Q: The target is the regulatory protein RecX from a Peptococcaceae bacterium: MIITKSNSGKTCLSVALNLLSRRPMTTCNIRKRLKAKGFAAEEIESAIDRLKEWNYLDDHSFAVTLIKSKSKKQSRKKVFYDLISAGIDQKLADSLLESYYPDERELESCLILAQKLLPLERQKWQRKVHKSTVPRGKESEIIIYQKLRAKLILKGYSLNTVQSALAQVFERENY

The starting binder is a nanobody: DVQLVESGGGLVQPGGSLRLSCAASESIFKNKAMAWYRQGPGEQRELVAVILSDGSTLYADSVKGRFTISRDNAKNMVYLLMSNLRPEDTAVYYCNRFSREPWGQGTQVTVSS

In silico complex, binder last:
């Protein structure tokens, strides 16, 4: 298609440097962006090689940063999918998650979400009780527990993590 | 003692439909949230759909809009109606209440082009 130079007169490398100055990207992401701007495959790979030589492109460092920033509010499973979506190799993603997202961190993340969700679900339930459409008292807490459990599992948290987080939030283990 | 029995699986073409059934004992079923899980080859078991004791439902994003969970409290039955099936829905499907073991044998669903 376009074989040598950018359509705008800018070199592939200069465009790539500009993109990277604005936000970190993986090799996969920068390749896609440069292709979309019309650069030829050989020119794109040459630019990538230079960027790696100069340490402007580092998928390992990208992945570690992403794990550290996202593990605060997302399950390990969700962060894994974000890494894969960004083009990080599955074996590298697994290895880095083992190191930077241990079970203790996942419990902390899950607990934060559970603490946020519980009062919201209780408020929703109180509105239903005023309409006399749902049970009151202990039965309502059982249903709220079940709902939070389902939501946390669907967000990708492990069963053990969810059970531990909900035990702390409800100060009970028997829901 | 047999407490959960899944049935209704089979071979189906892409775009097809199946209805899975789960017969549960009253002690497992009454006033409990019930769920369908699935496990594909070499994969971990994943939650697919939940129906709470009040009848409200939740779904995994991968099946939302295509699958419908329901329950019949009088018969202690849970159902999963699967529509617009895709090859990636191929799995053994399990019925259970939340966080409980043991698991049943499940029912195989195979979506083959």
């Amino acid at each position: 298609m376009i074989i040598t130079k950018s359509n705008s007169g800018k070199t592939c490398l200069s465009v790539a440097l500009n993109l990277l100055s604005r936000r970190p990207m993986t090799t996969c992401n920068i390749r896609k962006r440069l292709k979309a701007k019309g650069f030829a495959a050989e020119e794109i790979e040459s630019a990538i090689d230079r960027l790696k030589e100069w340490n402007y492109l580092d998928d390992h460092s990208f992945a570690v940063t992403l794990i550290k920033s996202k593990s605060k509010k997302q399950s390990r499973k969700k962060v894994f999918y974000d890494l894969i979506s960004a083009g990080i190799d599955q074996k590298l993603a697994d290895s880095l998650l083992e190191s930077y997202y241990p079970d203790e961190r996942e419990l902390e993340s899950c607990l934060i979400l559970a603490q946020k969700l519980l009062p919201l679900e209780r408020q929703k339930w109180q509105r239903k009780v005023h309409k006399s459409t749902v049970p009151r008292g202990k039965e309502s807490e059982i249903i709220i527990y079940q709902k939070l459990r389902a939501k946390l599992i669907l967000k990708g948290y492990s069963l053990n993590t969810v059970q531990s987080a909900l035990a702390q939030v409800f100060e009970r283990e028997n829901y | 003692d047999v407490q959960l029995v899944e049935s209704g699986g089979g071979l189906v073409q892409p775009g097809g439909s199946l209805r899975l059934s789960c017969a549960a004992s009253e002690s497992i079923f009454k006033n409990k949230a019930m769920a369908w899980y699935r496990q594909g080859p070499g994969e971990q078991r994943e939650l697919v759909a939940v129906i709470l004791s009040d009848g409200s439902t939740l779904y995994a994003d991968s099946v939302k809009g295509r699958f419908t969970i329901s329950r019949d409290n009088a018969k202690n039955m849970v159902y999963l109606l699967m529509s617009n099936l895709r090859p990636e829905d191929t799995a053994v499907y399990y019925c259970n209440r939340f966080s409980r073991e043991p698991w049943g044998q499940g029912t195989q669903v195979t979506v083959s082009s």

Where do they meet?

A: On a helical surface of RecX, mainly from Ile143 to Leu154, which the nanobody covers with its three CDR loops and framework Leu47. Numbering is sequential along each chain, with no antibody scheme, so every residue named here above 113 is the target's and the rest are the binder's. All structures and outcomes are model predictions, and experiments might disagree.

Q: The first variant is K32Q/L52E/S53I/F98E. Lys32 grazes Gln146, Ser53 grazes Ile143 and Gln146, Leu52 rests on Gln146 and Lys147, and Phe98 covers Arg149, Ala150 and Ile153. Is affinity likely to rise or fall?

A: It is predicted to fall, and the variant cannot be placed reliably. Two hydrophobic contacts become charged at once, which may be costly, but no single substitution can be blamed.

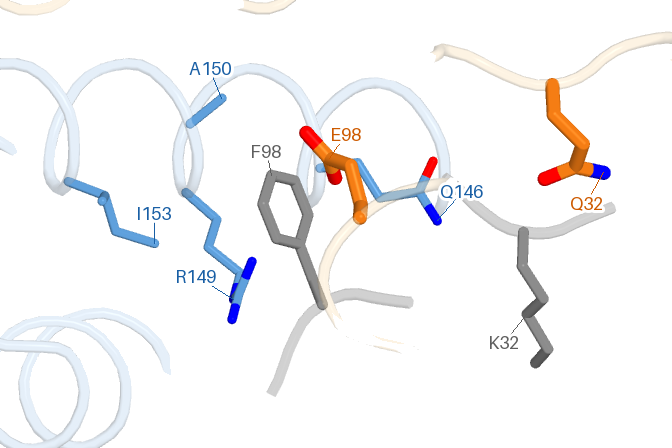
F98E and K32Q with target Gln146, Arg149, Ala150 and Ile153, old side chains in gray, new ones in orange and target residues in blue. Each close-up shows one of several predicted models, with close polar atoms joined by dashes; the text follows the consensus of the predictions, so the two can differ.

Q: L52Y/F98L changes the residues lying against Gln146 and Lys147 and against Arg149, Ala150 and Ile153. What's the binding outcome?

A: A predicted reduction from the start, with no dependable pose. One position gains a ring and the other loses one, and this pair alone cannot show which matters.

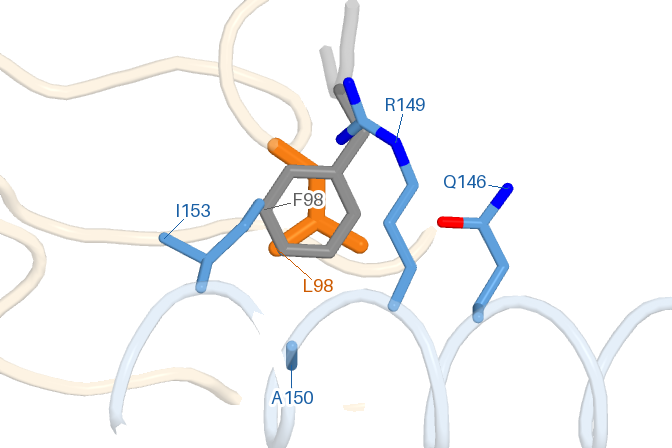
F98L with target Gln146, Arg149, Ala150 and Ile153.

Q: In CDR2, Asp54 sits against Ile143, and in CDR3, Ser99 hydrogen-bonds to Arg149. Would D54S/S99G disrupt binding?

A: Yes, modelled binding is weaker than at the start, and the pose is uncertain. Losing an acid near a lysine-rich surface could be responsible, though Ser99 changes too.

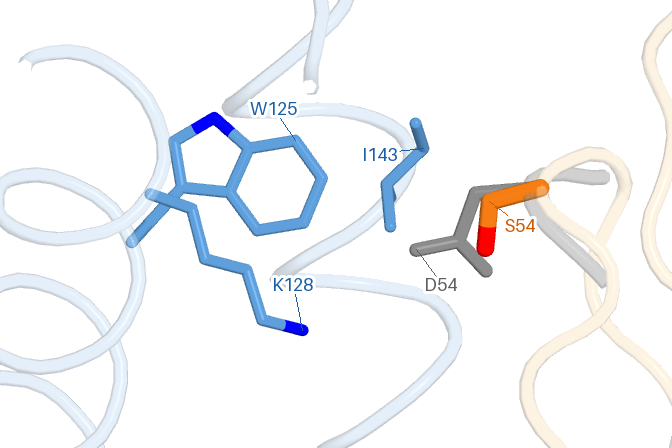
D54S, laid onto the earlier pose, with target Trp125, Lys128 and Ile143.

Q: Ala33 in CDR1 touches Gln146, while Leu58 in CDR2 spans Ala150, Lys151 and Leu154. How does A33L/L58F affect complex formation?

A: It is predicted to be disfavoured, with no trustworthy placement. Both side chains grow, so crowding at either position is plausible.

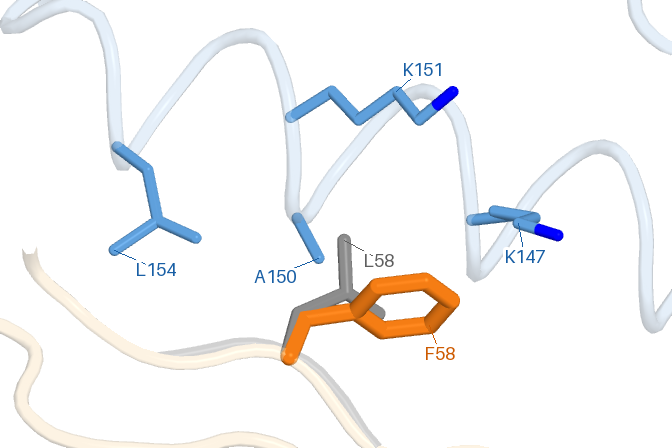
L58F, laid onto the earlier pose, with target Lys147, Ala150, Lys151 and Leu154.

Q: Before I order F98L alone, replacing the ring over Arg149, Ala150 and Ile153, does it hurt binding?

A: No, it is predicted to help greatly, and it becomes the running best. Leu98 lies against Arg149 and Ala150, and its backbone hydrogen-bonds to Arg149. Asn31 and Ser53 also gain backbone hydrogen bonds to Gln146. The smaller side chain probably lets the loops settle onto the helix, which points to Tyr52 as the trouble in the earlier pair.

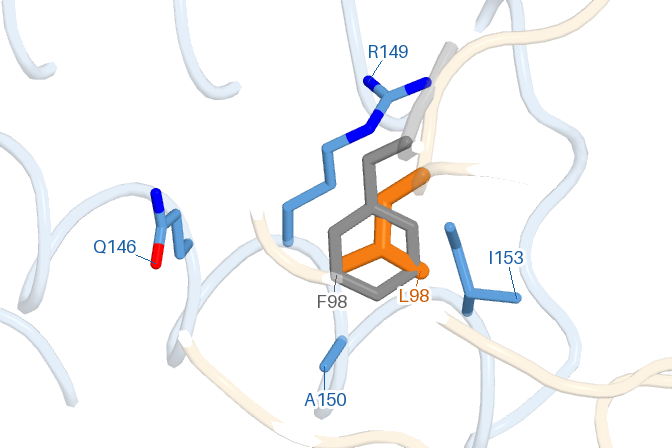
F98L with target Gln146, Arg149, Ala150 and Ile153.

Q: L52W replaces the leucine resting on Gln146 and Lys147. Keep or toss?

A: Toss; predicted binding falls far below the running best, and no convincing pose emerges. Together with the tyrosine result, this suggests too little room for an aromatic ring.

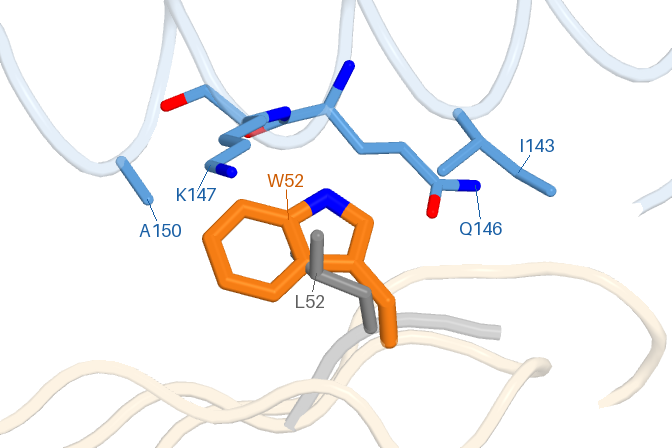
L52W, laid onto the earlier pose, with target Ile143, Gln146, Lys147 and Ala150.

Q: Leu98 touches Arg149 and Ala150 and has that backbone bond. Is L98I likely to gain or lose affinity?

A: Likely to lose it, so leucine stays. Ile98 makes the same contacts, which leaves the loss unexplained. Branching next to the backbone may suit this loop less well.

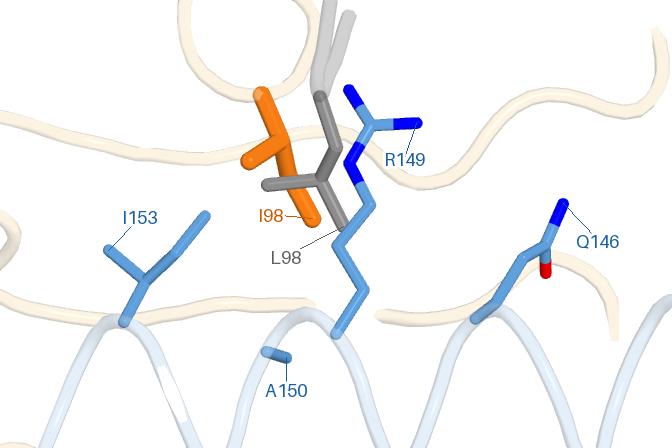
L98I with target Gln146, Arg149, Ala150 and Ile153.

Q: L52I/L98D changes both leucines, one against Gln146 and Lys147, the other against Arg149 and Ala150. What happens to binding?

A: A predicted improvement, making this the running best. Ile52 keeps the leucine's partners, while Asp98 gives up the packing but retains the backbone bond to Arg149. Asp54 gains a salt bridge with Lys147, and Ser99 a backbone hydrogen bond to Arg149. These polar links may outweigh the lost packing, though neither substitution can claim the credit alone.

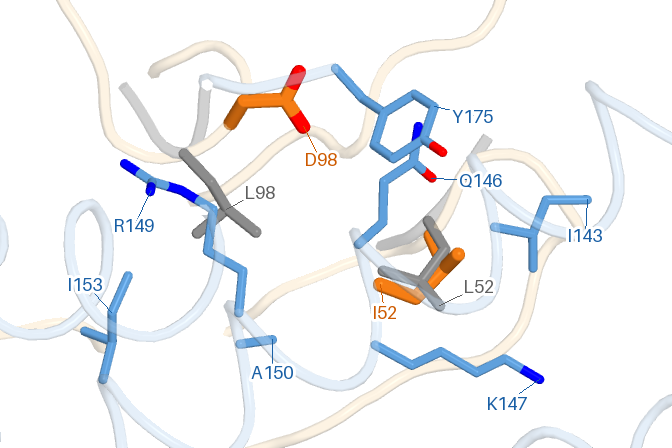
L98D and L52I with nearby target residues, including Gln146, Lys147, Arg149 and Ala150.

Q: Leu58 lies across Ala150, Lys151 and Leu154, and Tyr59 just reaches Leu154. Would L58Y/Y59F disrupt binding?

A: No, predicted binding looks undisturbed, and the running best stands. Tyr58 trades Leu154 for Lys147, Phe59 remains marginal, and Ser99 picks up Leu159. A ring apparently fits at 58 without adding anything, which casts suspicion on Leu33 in A33L/L58F.

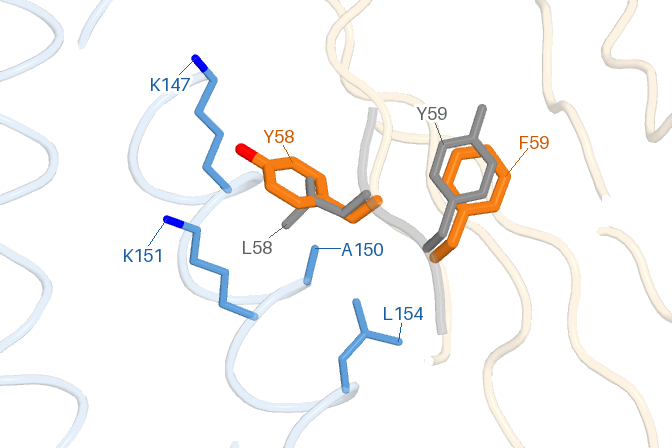
L58Y and Y59F with target Lys147, Ala150, Lys151 and Leu154.

Q: Next is K32R/A33L/S56Y/D98E. Lys32 skims Gln146, Ala33 sits against it, Ser56 skims Lys147, and Asp98 bonds to Arg149 through its backbone. What is predicted for complex formation?

A: It is strongly disfavoured against the running best. Glu98 adds a salt bridge with Arg149, Tyr56 leans on Lys147, and Arg32 and Leu33 still meet Gln146. However, the backbone bonds from Ser53 to Gln146 and Ser99 to Arg149 disappear. The added bulk may displace the loops, at a cost the salt bridge does not repay.

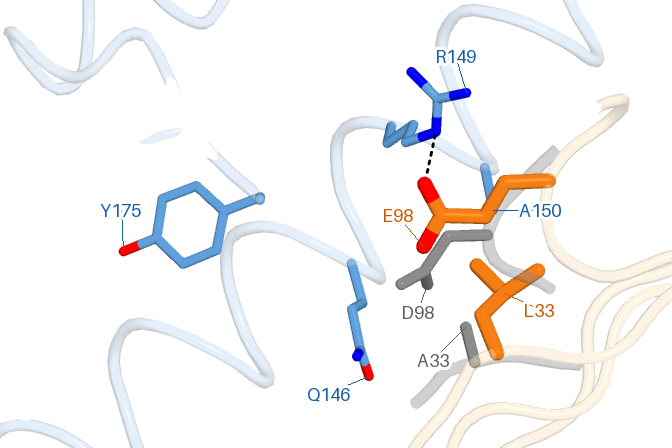
D98E and A33L with target Gln146, Arg149, Ala150 and Tyr175.

Q: Ser99 has a backbone hydrogen bond to Arg149. If I order S99G, does binding suffer?

A: No, it is predicted to be essentially neutral, and is not adopted here. Gly99 only brushes Arg149 and Leu159, while Asp98 now rests against Arg149. The serine seems dispensable, hinting that Asp54 was the greater loss in D54S/S99G.

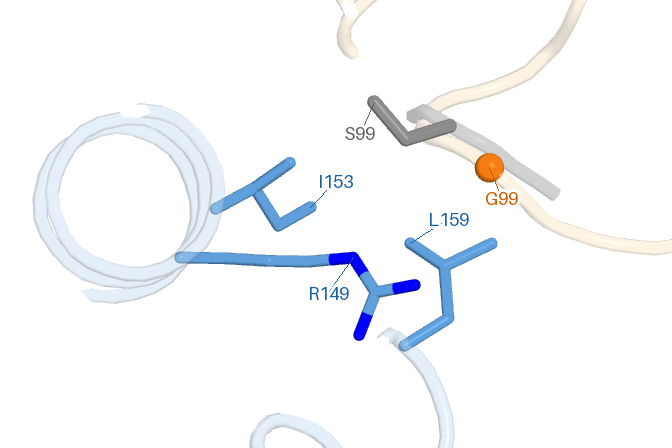
S99G with target Arg149, Ile153 and Leu159.

Q: Asn31 in CDR1 bonds to Gln146 through its backbone. N31K: keep or toss?

A: Either; modelled binding is about the same, so the running best is unchanged. Lys31 keeps the backbone bond and adds a salt bridge with Glu139. Such a pair may be worth little if water competes for both charges.

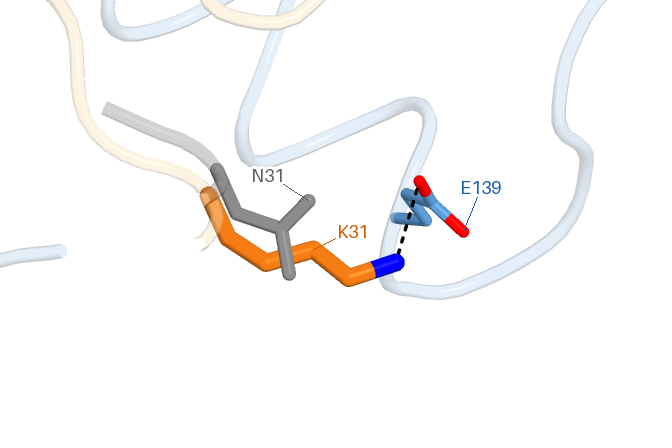
N31K with target Glu139.

Q: Ser56 in CDR2 makes only glancing contact with Lys147. Is S56W likely to gain or lose affinity?

A: Likely to lose a great deal, and the model cannot settle on a pose. A light contact need not mean spare room. Tyr56 also appeared in a much poorer variant, so large rings may obstruct the approach here.

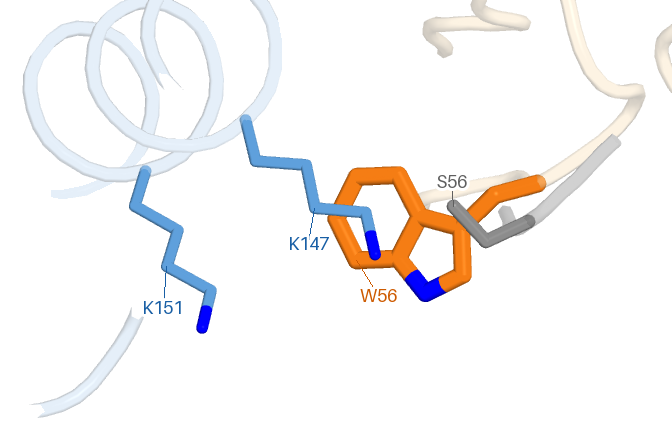
S56W with target Lys147 and Lys151.

Q: In N31K/K32N/D98L/S99G, the old Asn31 has a backbone bond to Gln146, Lys32 grazes it, and Asp98 and Ser99 have backbone bonds to Arg149. What's the binding outcome?

A: A predicted improvement, and all four are carried into the running best. Leu98 keeps the backbone bond and covers Arg149, Ala150 and Ile153. Lys31 holds Gln146 without the Glu139 bridge, while Asn32 and Gly99 touch the target only lightly. N31K and S99G were each neutral alone, so renewed hydrophobic contact at 98 is a plausible cause, but Asn32 or the combination could matter too.

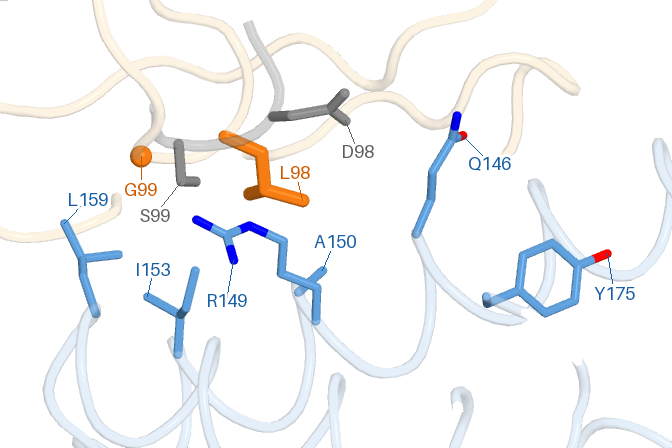
D98L and S99G with nearby target residues, including Arg149, Ala150, Ile153 and Leu159.

Q: Ala33 sits against Gln146. Would A33F disrupt binding?

A: Yes, predicted binding drops sharply, so alanine stays. Phe33 still touches Gln146, but the hydrogen bonds to that residue from Lys31 and Ser53 are lost. The ring probably wedges the glutamine away from both loops, consistent with the poor showing of both Leu33 variants.

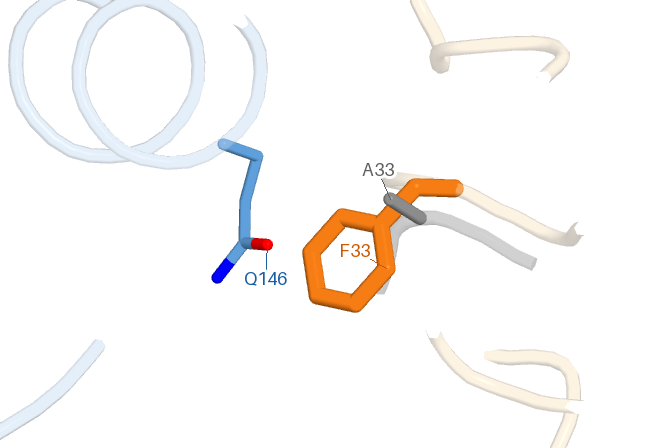
A33F with target Gln146.

Q: Consider A33Y/I52Y/L58Y/R100Y. Ala33 meets Gln146, Ile52 meets Gln146 and Lys147, Leu58 meets Lys151 and Leu154, and Arg100 grazes Arg149. What is the effect on complex formation?

A: It is predicted to be heavily disfavoured against the running best, with no credible pose. Tyr58 was tolerated earlier, whereas rings at 33 and 52 each fared badly alone, making those the likelier causes.

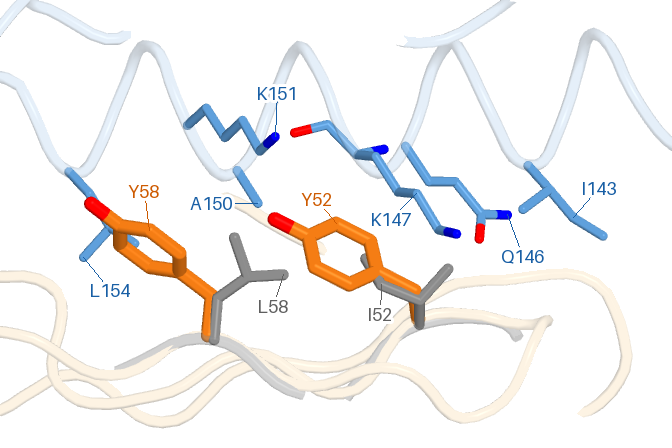
I52Y and L58Y, laid onto the earlier pose, with target residues including Gln146, Lys147, Lys151 and Leu154.

Q: I52L restores the original residue where isoleucine rests on Gln146 and Lys147. Would ordering it cost me any binding?

A: No, the prediction is essentially neutral, and Ile52 is retained. Leu52 touches the same residues, Leu58 regains Ala150, and Asp54 loses its salt bridge with Lys147. Either aliphatic shape seems to fit, and that bridge appears not to be essential.

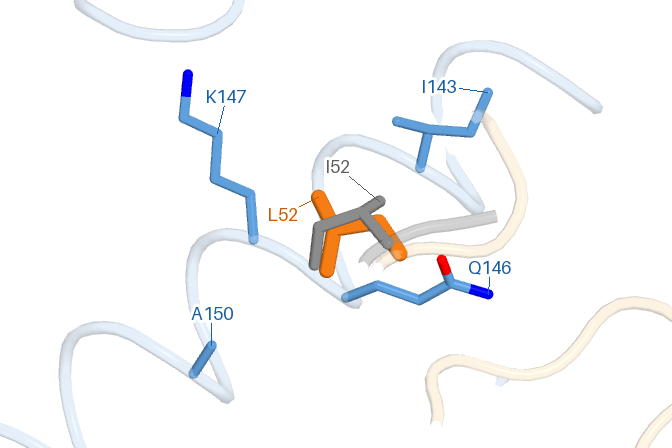
I52L with target Ile143, Gln146, Lys147 and Ala150.

Q: Tyr59 only skims Leu154, and Gly99 skims Arg149 and Leu159. Y59R/G99Y: keep or toss?

A: Toss; binding is expected to worsen. Arg59 stays marginal and Tyr99 settles against Leu159, so the contacts offer no clear explanation. An extra positive charge near a basic surface, or lost flexibility in CDR3, might be the cost.

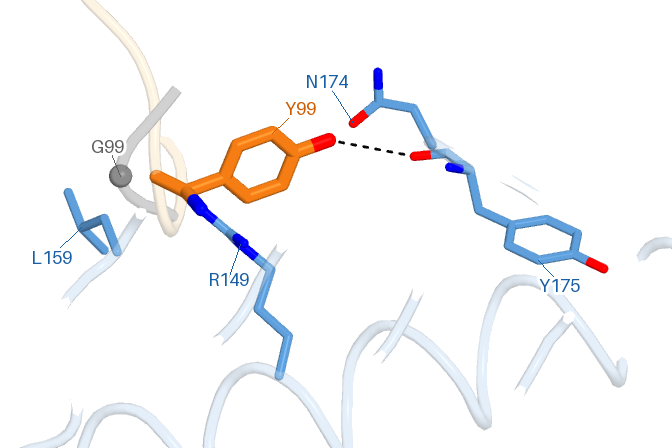
G99Y with target Arg149, Leu159, Asn174 and Tyr175.

Q: Which design is best overall?

A: The one carrying N31K/K32N/L52I/F98L/S99G relative to the start. It is predicted to bind far better than the starting nanobody, with a confidently modelled interface.

Its sequence is: DVQLVESGGGLVQPGGSLRLSCAASESIFKKNAMAWYRQGPGEQRELVAVIISDGSTLYADSVKGRFTISRDNAKNMVYLLMSNLRPEDTAVYYCNRLGREPWGQGTQVTVSS

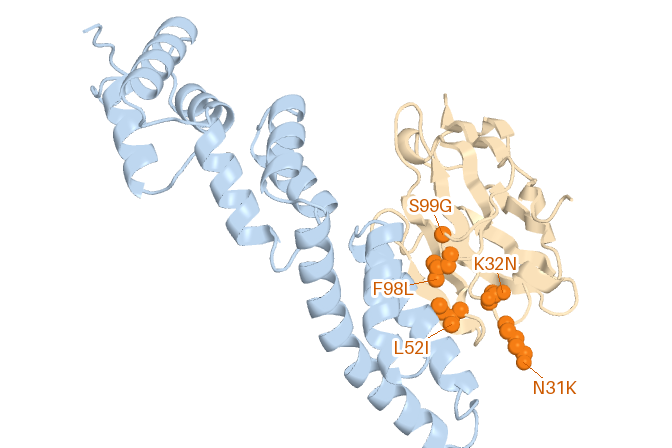
The whole final complex, with the target in pale blue, the binder in pale orange and the side chains that differ from the start as orange spheres.

Q: What does this target want from a binder?

A: The predictions favour a close fit along the helix from Gln146 to Leu154. Gln146 takes hydrogen bonds from the binder's residue 31 and Ser53, with a small alanine at 33 apparently leaving room for them. Arg149 takes a backbone bond from position 98, where leucine also covers Ala150 and Ile153. Leucine does better there than phenylalanine or isoleucine, and aspartate works alongside Ile52.

Position 52 suits leucine or isoleucine against Gln146 and Lys147. Asp54 looks worth keeping beside Trp125, Ile143 and Lys147, though it was never changed alone. Leu47, Val50 and Leu58 supply hydrophobic contact over Ala150, Lys151, Ile153 and Leu154, with tyrosine tolerated at 58 and the other two untested. Serine or glycine serves at 99.

The predictions argue against anything bulky at 33 and against aromatic rings at 52 or 56. They also give little reason to chase salt bridges, especially when the backbone hydrogen bonds to Gln146 and Arg149 are lost along the way.